Q: The target is a DUF1877 family protein from Actinoplanes.

Target sequence: MSLLGEFRRLPADLLEEIRATPRDAYDRLADLDDMLDLDRSWERLAKLIDRTGFPLNPITAGTPFPDEHHAFGRAGGSRALTIEEVAAAAERLSQVPFDVLQANLRPLLETEPISPQSFESQMLGWPFDPRLDVNRLKAEREQAVRITLAGSYSDLVRFFCVAAEKQDCTVFWVE

Starting minibinder sequence: RRRRRAPATSPLDELIQDVEEEIEYFIKTVARILKVAADGGEFGFTEDAYIQALKTEFDDLLFRIQFLIRQYLSQ

Here is the predicted structure of the unmutated complex.
Amino acid sequence: MSLLGEFRRLPADLLEEIRATPRDAYDRLADLDDMLDLDRSWERLAKLIDRTGFPLNPITAGTPFPDEHHAFGRAGGSRALTIEEVAAAAERLSQVPFDVLQANLRPLLETEPISPQSFESQMLGWPFDPRLDVNRLKAEREQAVRITLAGSYSDLVRFFCVAAEKQDCTVFWVE
Amino acid sequence: RRRRRAPATSPLDELIQDVEEEIEYFIKTVARILKVAADGGEFGFTEDAYIQALKTEFDDLLFRIQFLIRQYLSQ
């Protein structure tokens, strides 16, 4: 439930320095100031990017970092993107407006399992209130999700454009 | 930003930690909605849409807390 996704950007020489001290990788990366916090939005955003058909998904792509044995975090472990991968991702992110991604939002939400903690689950198990308009409530939740994902995507684009301009690498992980 | 929480030492401590986590997520979500509203013209959402999104996220928080309390009381 509480899976939080985040990025760091850093120069390639620092990335290699951290790779040489793999047991310290989490602590050193977590202390970097150049970060993007996608919080709980990372997974839906990654899935929208996949459904849109990017050549490289900046959230899920890359190689285990510092290596397969020392990668940390959840959901497949921490992964790094090279300078070249960051530049390619930034170019594609700049070309694709959120309106293109959001076309897949409703289909994505309809495939999500109903969580015991979700509003929909609680509505089904909650004492009846005849004044509730379930369809309106679902539409309002979809719109709230759309607004927050619009912001997360904008932040992702901006972060990757800065990273590409500075010729940085990135590392992504899930807590 | 990385913060590791101490492991819960009791079912009540676990409930409190879970509620705190939901409140922290709500605060981040509100900040994100406000940031989108401040960038306003780029996204094309109306003022009413932002206000409704805030109300919707607050209602969602209350339902999540209510679920956690029920789960605790049913043990």
């Amino acid at each position: 439930m509480s899976l939080l996704g985040e990025f760091r950007r850093l120069p390639a020489d620092l990335l290699e320095e951290i790779r040489a001290t793999p047991r310290d990788a989490y602590d050193r990366l977590a202390d970097l100031d150049d970060m993007l916090d996608l919080d709980r939005s990372w997974e839906r955003l990654a899935k929208l990017i996949d459904r849109t058909g990017f050549p490289l998904n900046p959230i899920t792509a890359g190689t285990p970092f510092p290596d397969e044995h020392h990668a940390f975090g959840r959901a497949g472990g921490s992964r790094a993107l090279t300078i070249e991968e960051v530049a390619a991702a930034a170019e594609r992110l700049s070309q694709v407006p959120f309106d293109v991604l959001q076309a897949n939002l409703r289909p994505l939400l309809e495939t999500e399992p109903i969580s015991p903690q979700s509003f929909e689950s609680q509505m089904l198990g909650w004492p009846f209130d005849p004044r509730l308009d379930v369809n309106r409530l679902k539409a309002e939740r979809e719109q709230a999700v759309r607004i927050t994902l619009a912001g997360s995507y904008s932040d992702l684009v901006r972060f990757f454009c800065v990273a590409a301009e500075k010729q940085d690498c990135t590392v992504f992980w899930v807590e | 930003r990385r913060r590791r929480r101490a492991p819960a030492t009791s079912p009540l401590d676990e409930l409190i930690q879970d509620v705190e986590e939901e409140i922290e997520y709500f605060i981040k979500t509100v900040a994100r909605i406000l940031k989108v509203a401040a960038d306003g013209g780029e996204f094309g959402f109306t003022e009413d849409a932002y206000i409704q999104a805030l109300k919707t996220e607050f209602d969602d928080l209350l339902f999540r807390i209510q679920f956690l309390i029920r789960q605790y009381l049913s043990q």

A: Every structure and outcome here is a computed prediction, and none is measured.

Q: What is the net effect on binding of p.Arg4Asp in the binder?

A: No net effect is predicted. Arg4, in the binder's opening loop, rests against target Tyr26, whereas Asp4 lies near the like-charged target Glu175. The loop seems to tolerate this, and the starting design remains the baseline.

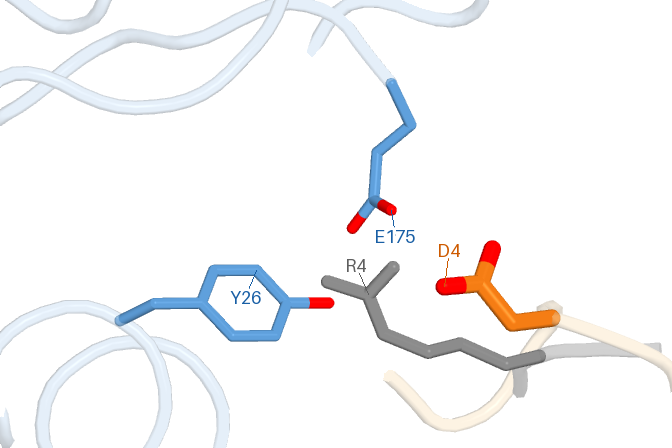
The p.Arg4Asp replacement near target Tyr26 and Glu175, with the old side chain gray, the new one orange and target residues blue. The close-ups each come from a single predicted structure, whose polar contacts are dashed; the description keeps to bonds found in a majority of the models.

Q: Does combining p.Glu21Gln, p.Glu22Lys and p.Arg32Glu hurt binding?

A: Yes, predicted binding suffers greatly. In the baseline's first helix, Glu21 grazes target Arg40, Glu22 forms a salt bridge with it, and Arg32 pairs with target Asp39 and Asp155. The candidate cannot be placed reliably on the target. Both charge reversals plausibly turn attraction into repulsion, but no replacement can be singled out.

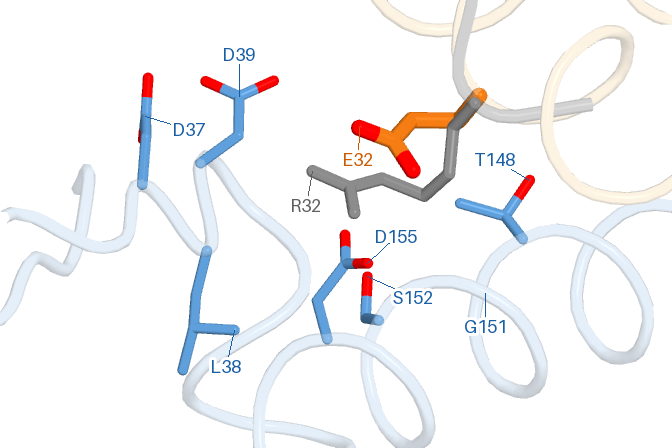
The p.Arg32Glu replacement with target Asp37, Asp39, Ser152 and Asp155.

Q: Is the binder worse than the baseline after p.Glu21Arg, p.Tyr25Ile and p.Gln52Ala?

A: Yes, it is predicted to bind worse. Binder Arg21 and Ile25 leave target Arg40 for Leu4, with Ile25 also meeting Asp39. In the second helix, the short Ala52 gives up contact with target Glu140. Binder Arg32 also loses its links to target Asp39, Thr148 and Ser152, so the cost may be spread across several sites.

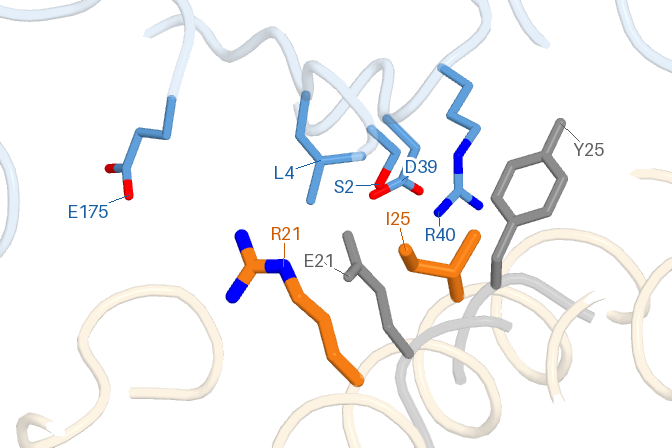
The p.Tyr25Ile and p.Glu21Arg replacements with target Leu4, Asp39 and Arg40.

Q: Does the set p.Val36Ala, p.Phe67Tyr and p.Arg70Lys improve binding, or is it a liability?

A: It's a predicted liability. Binder Val36 sits against target Ile147, which the smaller alanine only brushes. Tyr67 keeps target Pro116 and Gln117 and adds Gln122, while Lys70 loses a faint contact with target Gly125 and Trp126. Thinner hydrophobic cover over Ile147 is one possible cause.

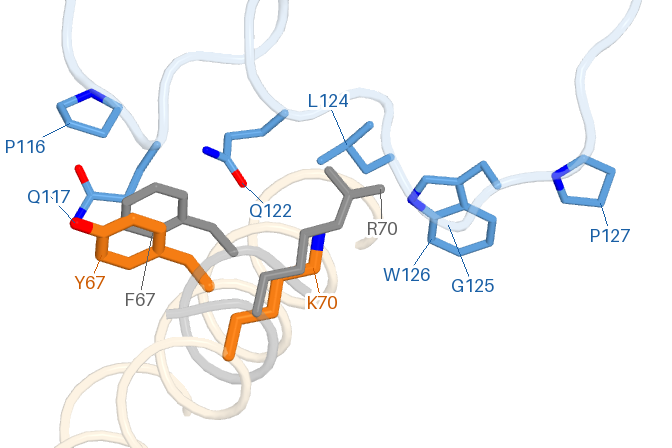
The p.Phe67Tyr and p.Arg70Lys replacements with target Pro116, Gln117, Gln122 and Trp126.

Q: What is the net effect of p.Ile33Val, p.Asp60Asn and p.Phe63Tyr?

A: Essentially none is predicted. Binder Val33 keeps target Ile147 but loses Thr148, and the uncharged Asn60 forfeits a salt bridge to target Arg141. Tyr63 adds target Phe119 alongside Gln122. That aromatic contact may offset the losses, and the baseline stands.

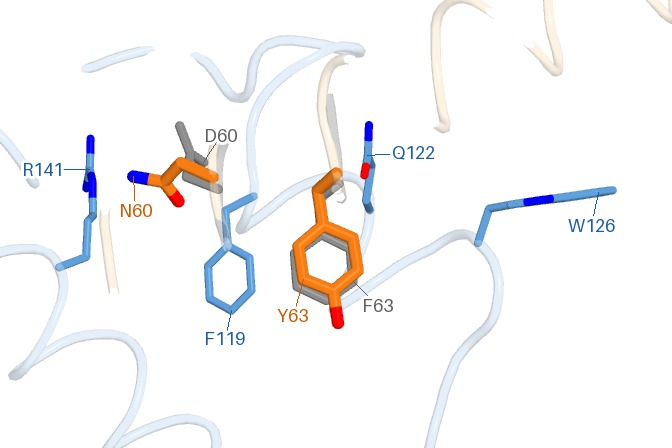
The p.Phe63Tyr and p.Asp60Asn replacements with target Phe119, Gln122 and Arg141.

Q: Does p.Ala49Gln hurt binding?

A: No, predicted binding is essentially unchanged. At this position in the binder's second helix, alanine and glutamine both merely skim target Gln143 and Ile147, so the extra length appears to find nothing to hold.

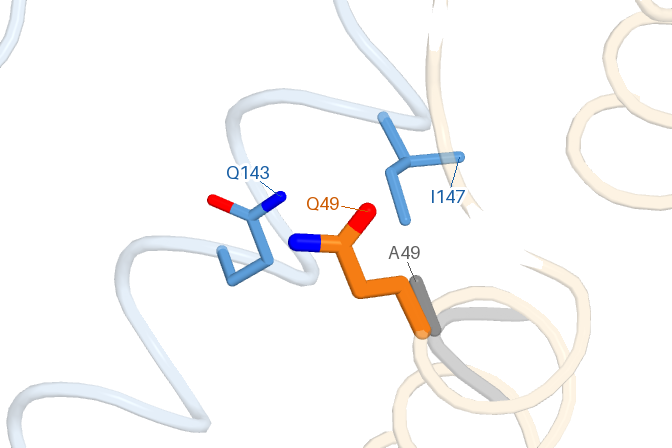
The p.Ala49Gln replacement with target Gln143 and Ile147.

Q: Is the binder worse after p.Thr56Val?

A: No, it is expected to bind about the same. Thr56, in the second helix, lies against target Arg141 and Ala144. The similarly shaped valine keeps both and adds Glu140, suggesting that the hydroxyl is dispensable. The baseline keeps threonine.

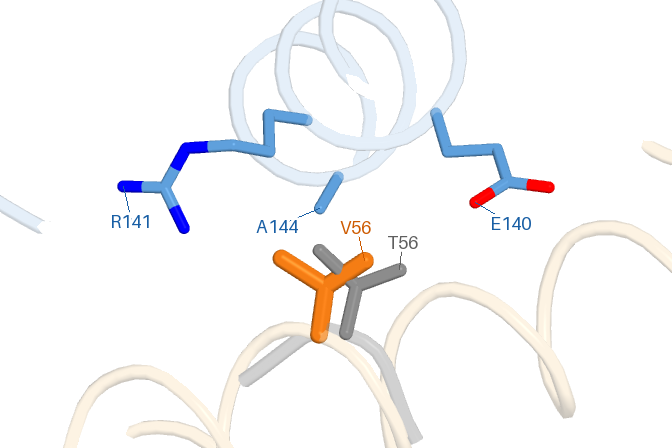
The p.Thr56Val replacement with target Glu140, Arg141 and Ala144.

Q: Does p.Arg4Met improve binding, or is it a liability?

A: Neither; it's neutral in the predictions. The loop residue trades its contact with target Tyr26 for a light touch on Glu175. As with aspartate, losing this arginine seems to cost little.

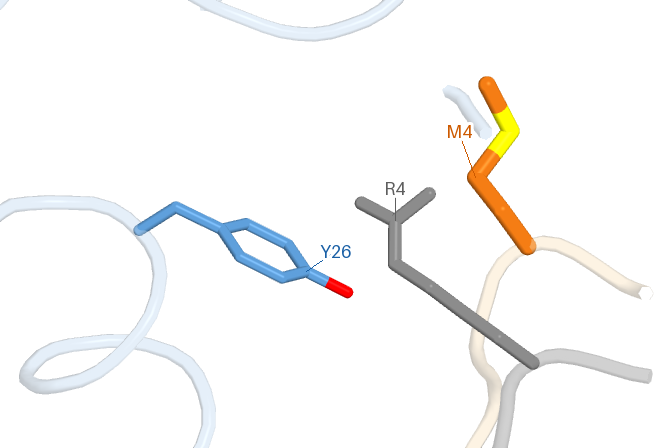
The p.Arg4Met replacement with target Tyr26.

Q: What is the net effect when the baseline takes p.Tyr25His?

A: A net gain in predicted binding, and this candidate becomes the baseline. In the first helix, His25 lies against target Arg40 just as tyrosine does. Elsewhere, binder Arg4 gains a backbone hydrogen bond to target Tyr26, and binder Arg32 meets target Gly151. The smaller polar ring may suit the charged patch better, though the contacts do not clearly explain the gain.

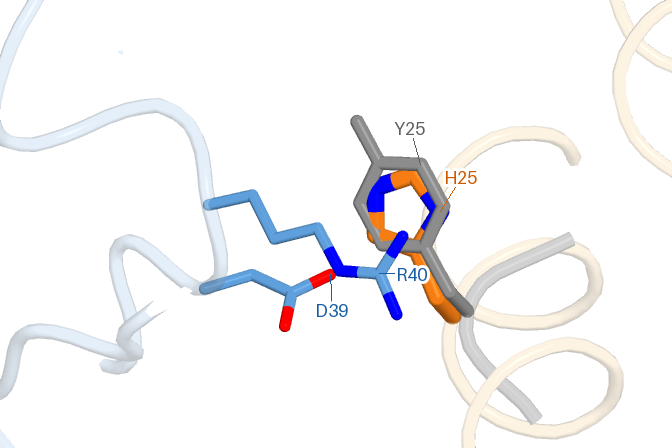
The p.Tyr25His replacement with target Asp39 and Arg40.

Q: Do p.Arg32Leu, p.Val36Ile and p.Glu57Arg together hurt binding?

A: No, computed binding stays about level, and the baseline is retained. Binder Leu32 keeps target Thr148 and Gly151 but loses arginine's hydrogen bonds to Asp37 and Ser152 and its salt bridge to Asp155. Binder Ile36 covers target Ile147 and Gly151, and binder Arg57 hydrogen-bonds to target Thr148, which may compensate.

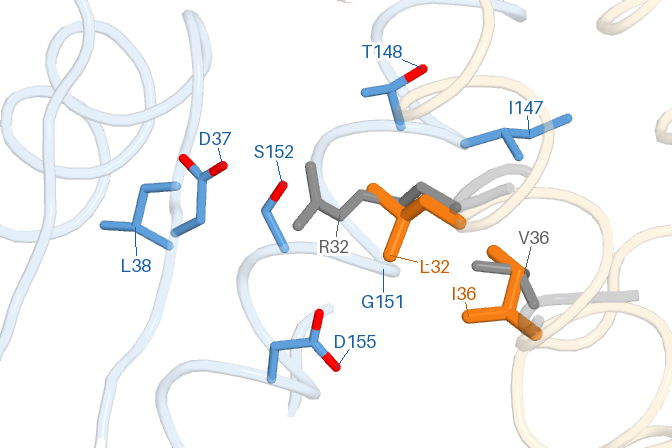
The p.Arg32Leu and p.Val36Ile replacements with target Ile147, Thr148, Gly151 and Asp155.

Q: Is the binder worse if p.Ala49Gln is made on the His25 baseline?

A: No, it is predicted to bind about the same. Gln49 again only grazes target Gln143 and Ile147. Binder Phe45 loses target Gln143, and binder Arg1 settles against target Ala30 and Asp31, with no evident overall benefit.

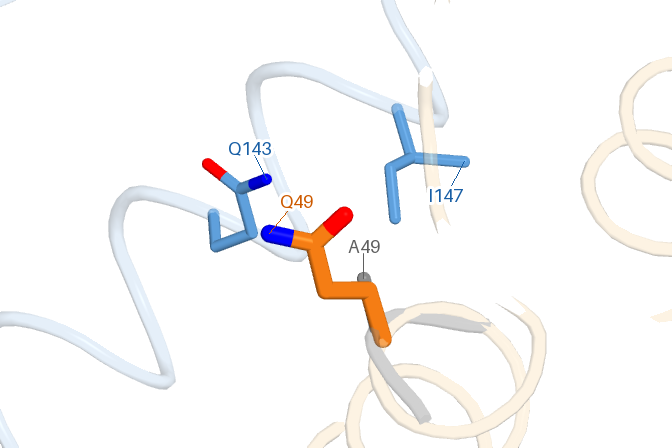
The p.Ala49Gln replacement beside target Gln143 and Ile147.

Q: Do p.Arg4Tyr, p.Glu21Ile and p.Ala53Arg improve binding, or are they a liability?

A: They're a large predicted liability, leaving no trustworthy model of the complex. In the baseline, binder Arg4 contacts target Tyr26, Glu21 meets target Met1, and Ala53 sits against target Ala144. A bulky arginine may not fit where two alanines meet, but the other replacements could also contribute.

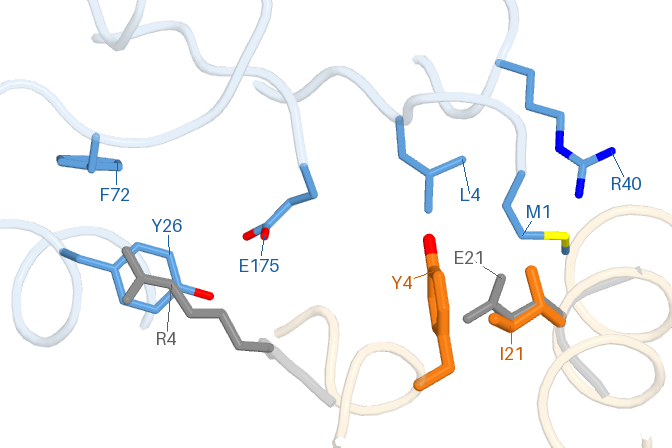
The p.Arg4Tyr and p.Glu21Ile replacements, laid onto the baseline's pose, with target Met1, Tyr26 and Arg40.

Q: What is the net effect of p.Glu22Lys alone?

A: A net loss in predicted binding. Binder Glu22's salt bridge to target Arg40 disappears, and lysine finds no lasting partner. The backbone hydrogen bond from binder Arg4 to target Tyr26 also goes, as does binder Phe67's contact with target Pro116. Because this replacement is isolated, it suggests that Arg40 prefers a negative neighbor here.

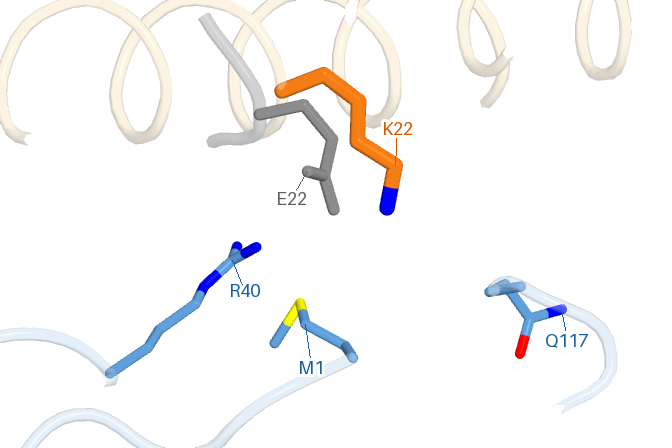
The p.Glu22Lys replacement with target Met1, Arg40 and Gln117.

Q: Does p.Arg1Lys hurt binding?

A: No, modelled binding is essentially unchanged. Binder Arg1 has no stable partner, whereas Lys1 hydrogen-bonds to the backbone of target Asp31, touches Leu32 and forms a salt bridge with Asp33. Contacts from a presumably mobile chain end may be worth little, and the baseline keeps arginine.

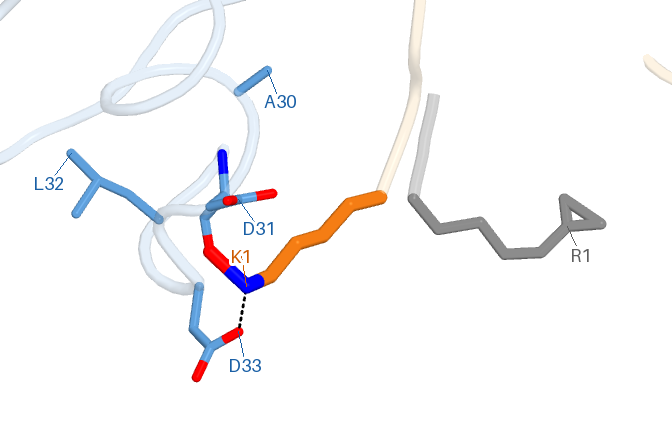
The p.Arg1Lys replacement with target Asp31, Leu32 and Asp33.

Q: Is the binder worse after p.Arg2Ser, p.Arg32Ile and p.Phe43Tyr?

A: No, it is predicted to bind better, and all three replacements enter the baseline. Binder position 2 shifts from brushing target Tyr26 to brushing Glu175. Ile32 stays against target Thr148 and Gly151 while giving up arginine's polar links. Tyr43 keeps phenylalanine's contact with target Ala150, which binder Phe45 loses. A compact hydrophobic residue may suit position 32, but the contacts leave the gain unexplained and no replacement earns the credit alone.

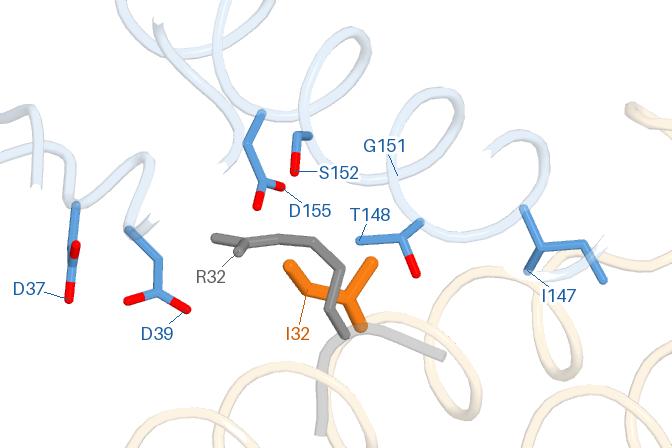
The p.Arg32Ile replacement with target Asp37, Thr148, Gly151 and Asp155.

Q: Which design is best overall?

A: The predictions favor the one carrying p.Arg2Ser, p.Tyr25His, p.Arg32Ile and p.Phe43Tyr. It is expected to bind better than the start, and its interface is modelled with confidence.

Final sequence: RSRRRAPATSPLDELIQDVEEEIEHFIKTVAIILKVAADGGEYGFTEDAYIQALKTEFDDLLFRIQFLIRQYLSQ

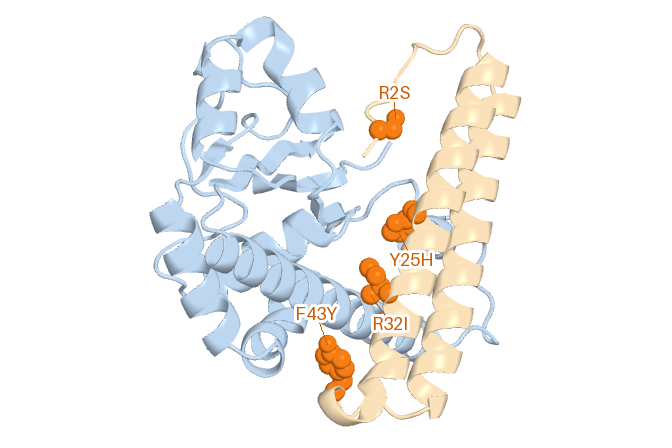
The whole final complex, with the target pale blue, the binder pale orange and side chains that differ from the start as orange spheres.

Q: What does this target want from a binder?

A: The predictions favor hydrophobic cover over target Ile147, supplied by binder Ile33, Val36, Phe45 and Tyr50, with a small Ala53 against target Ala144. Position 32 can be hydrophobic against target Thr148 and Gly151, and position 56 accepts threonine or valine. The binder's aromatic Tyr43 meets target Ala150, while Phe63 and Phe67 cover the patch around target Phe119 and Pro116.

Around target Arg40, they favor an acidic Glu22 and His25, which in the final model also hydrogen-bonds to target Asp39. Binder Lys28 and Lys35 pair with target aspartates, though neither is varied.

The clearest thing to avoid is a positive charge at binder position 22. An acid at 32, a smaller residue at 36 and a bulky one at 53 are also suspect, although each appears only alongside other replacements. Single replacements in the opening loop or at position 49 make little predicted difference.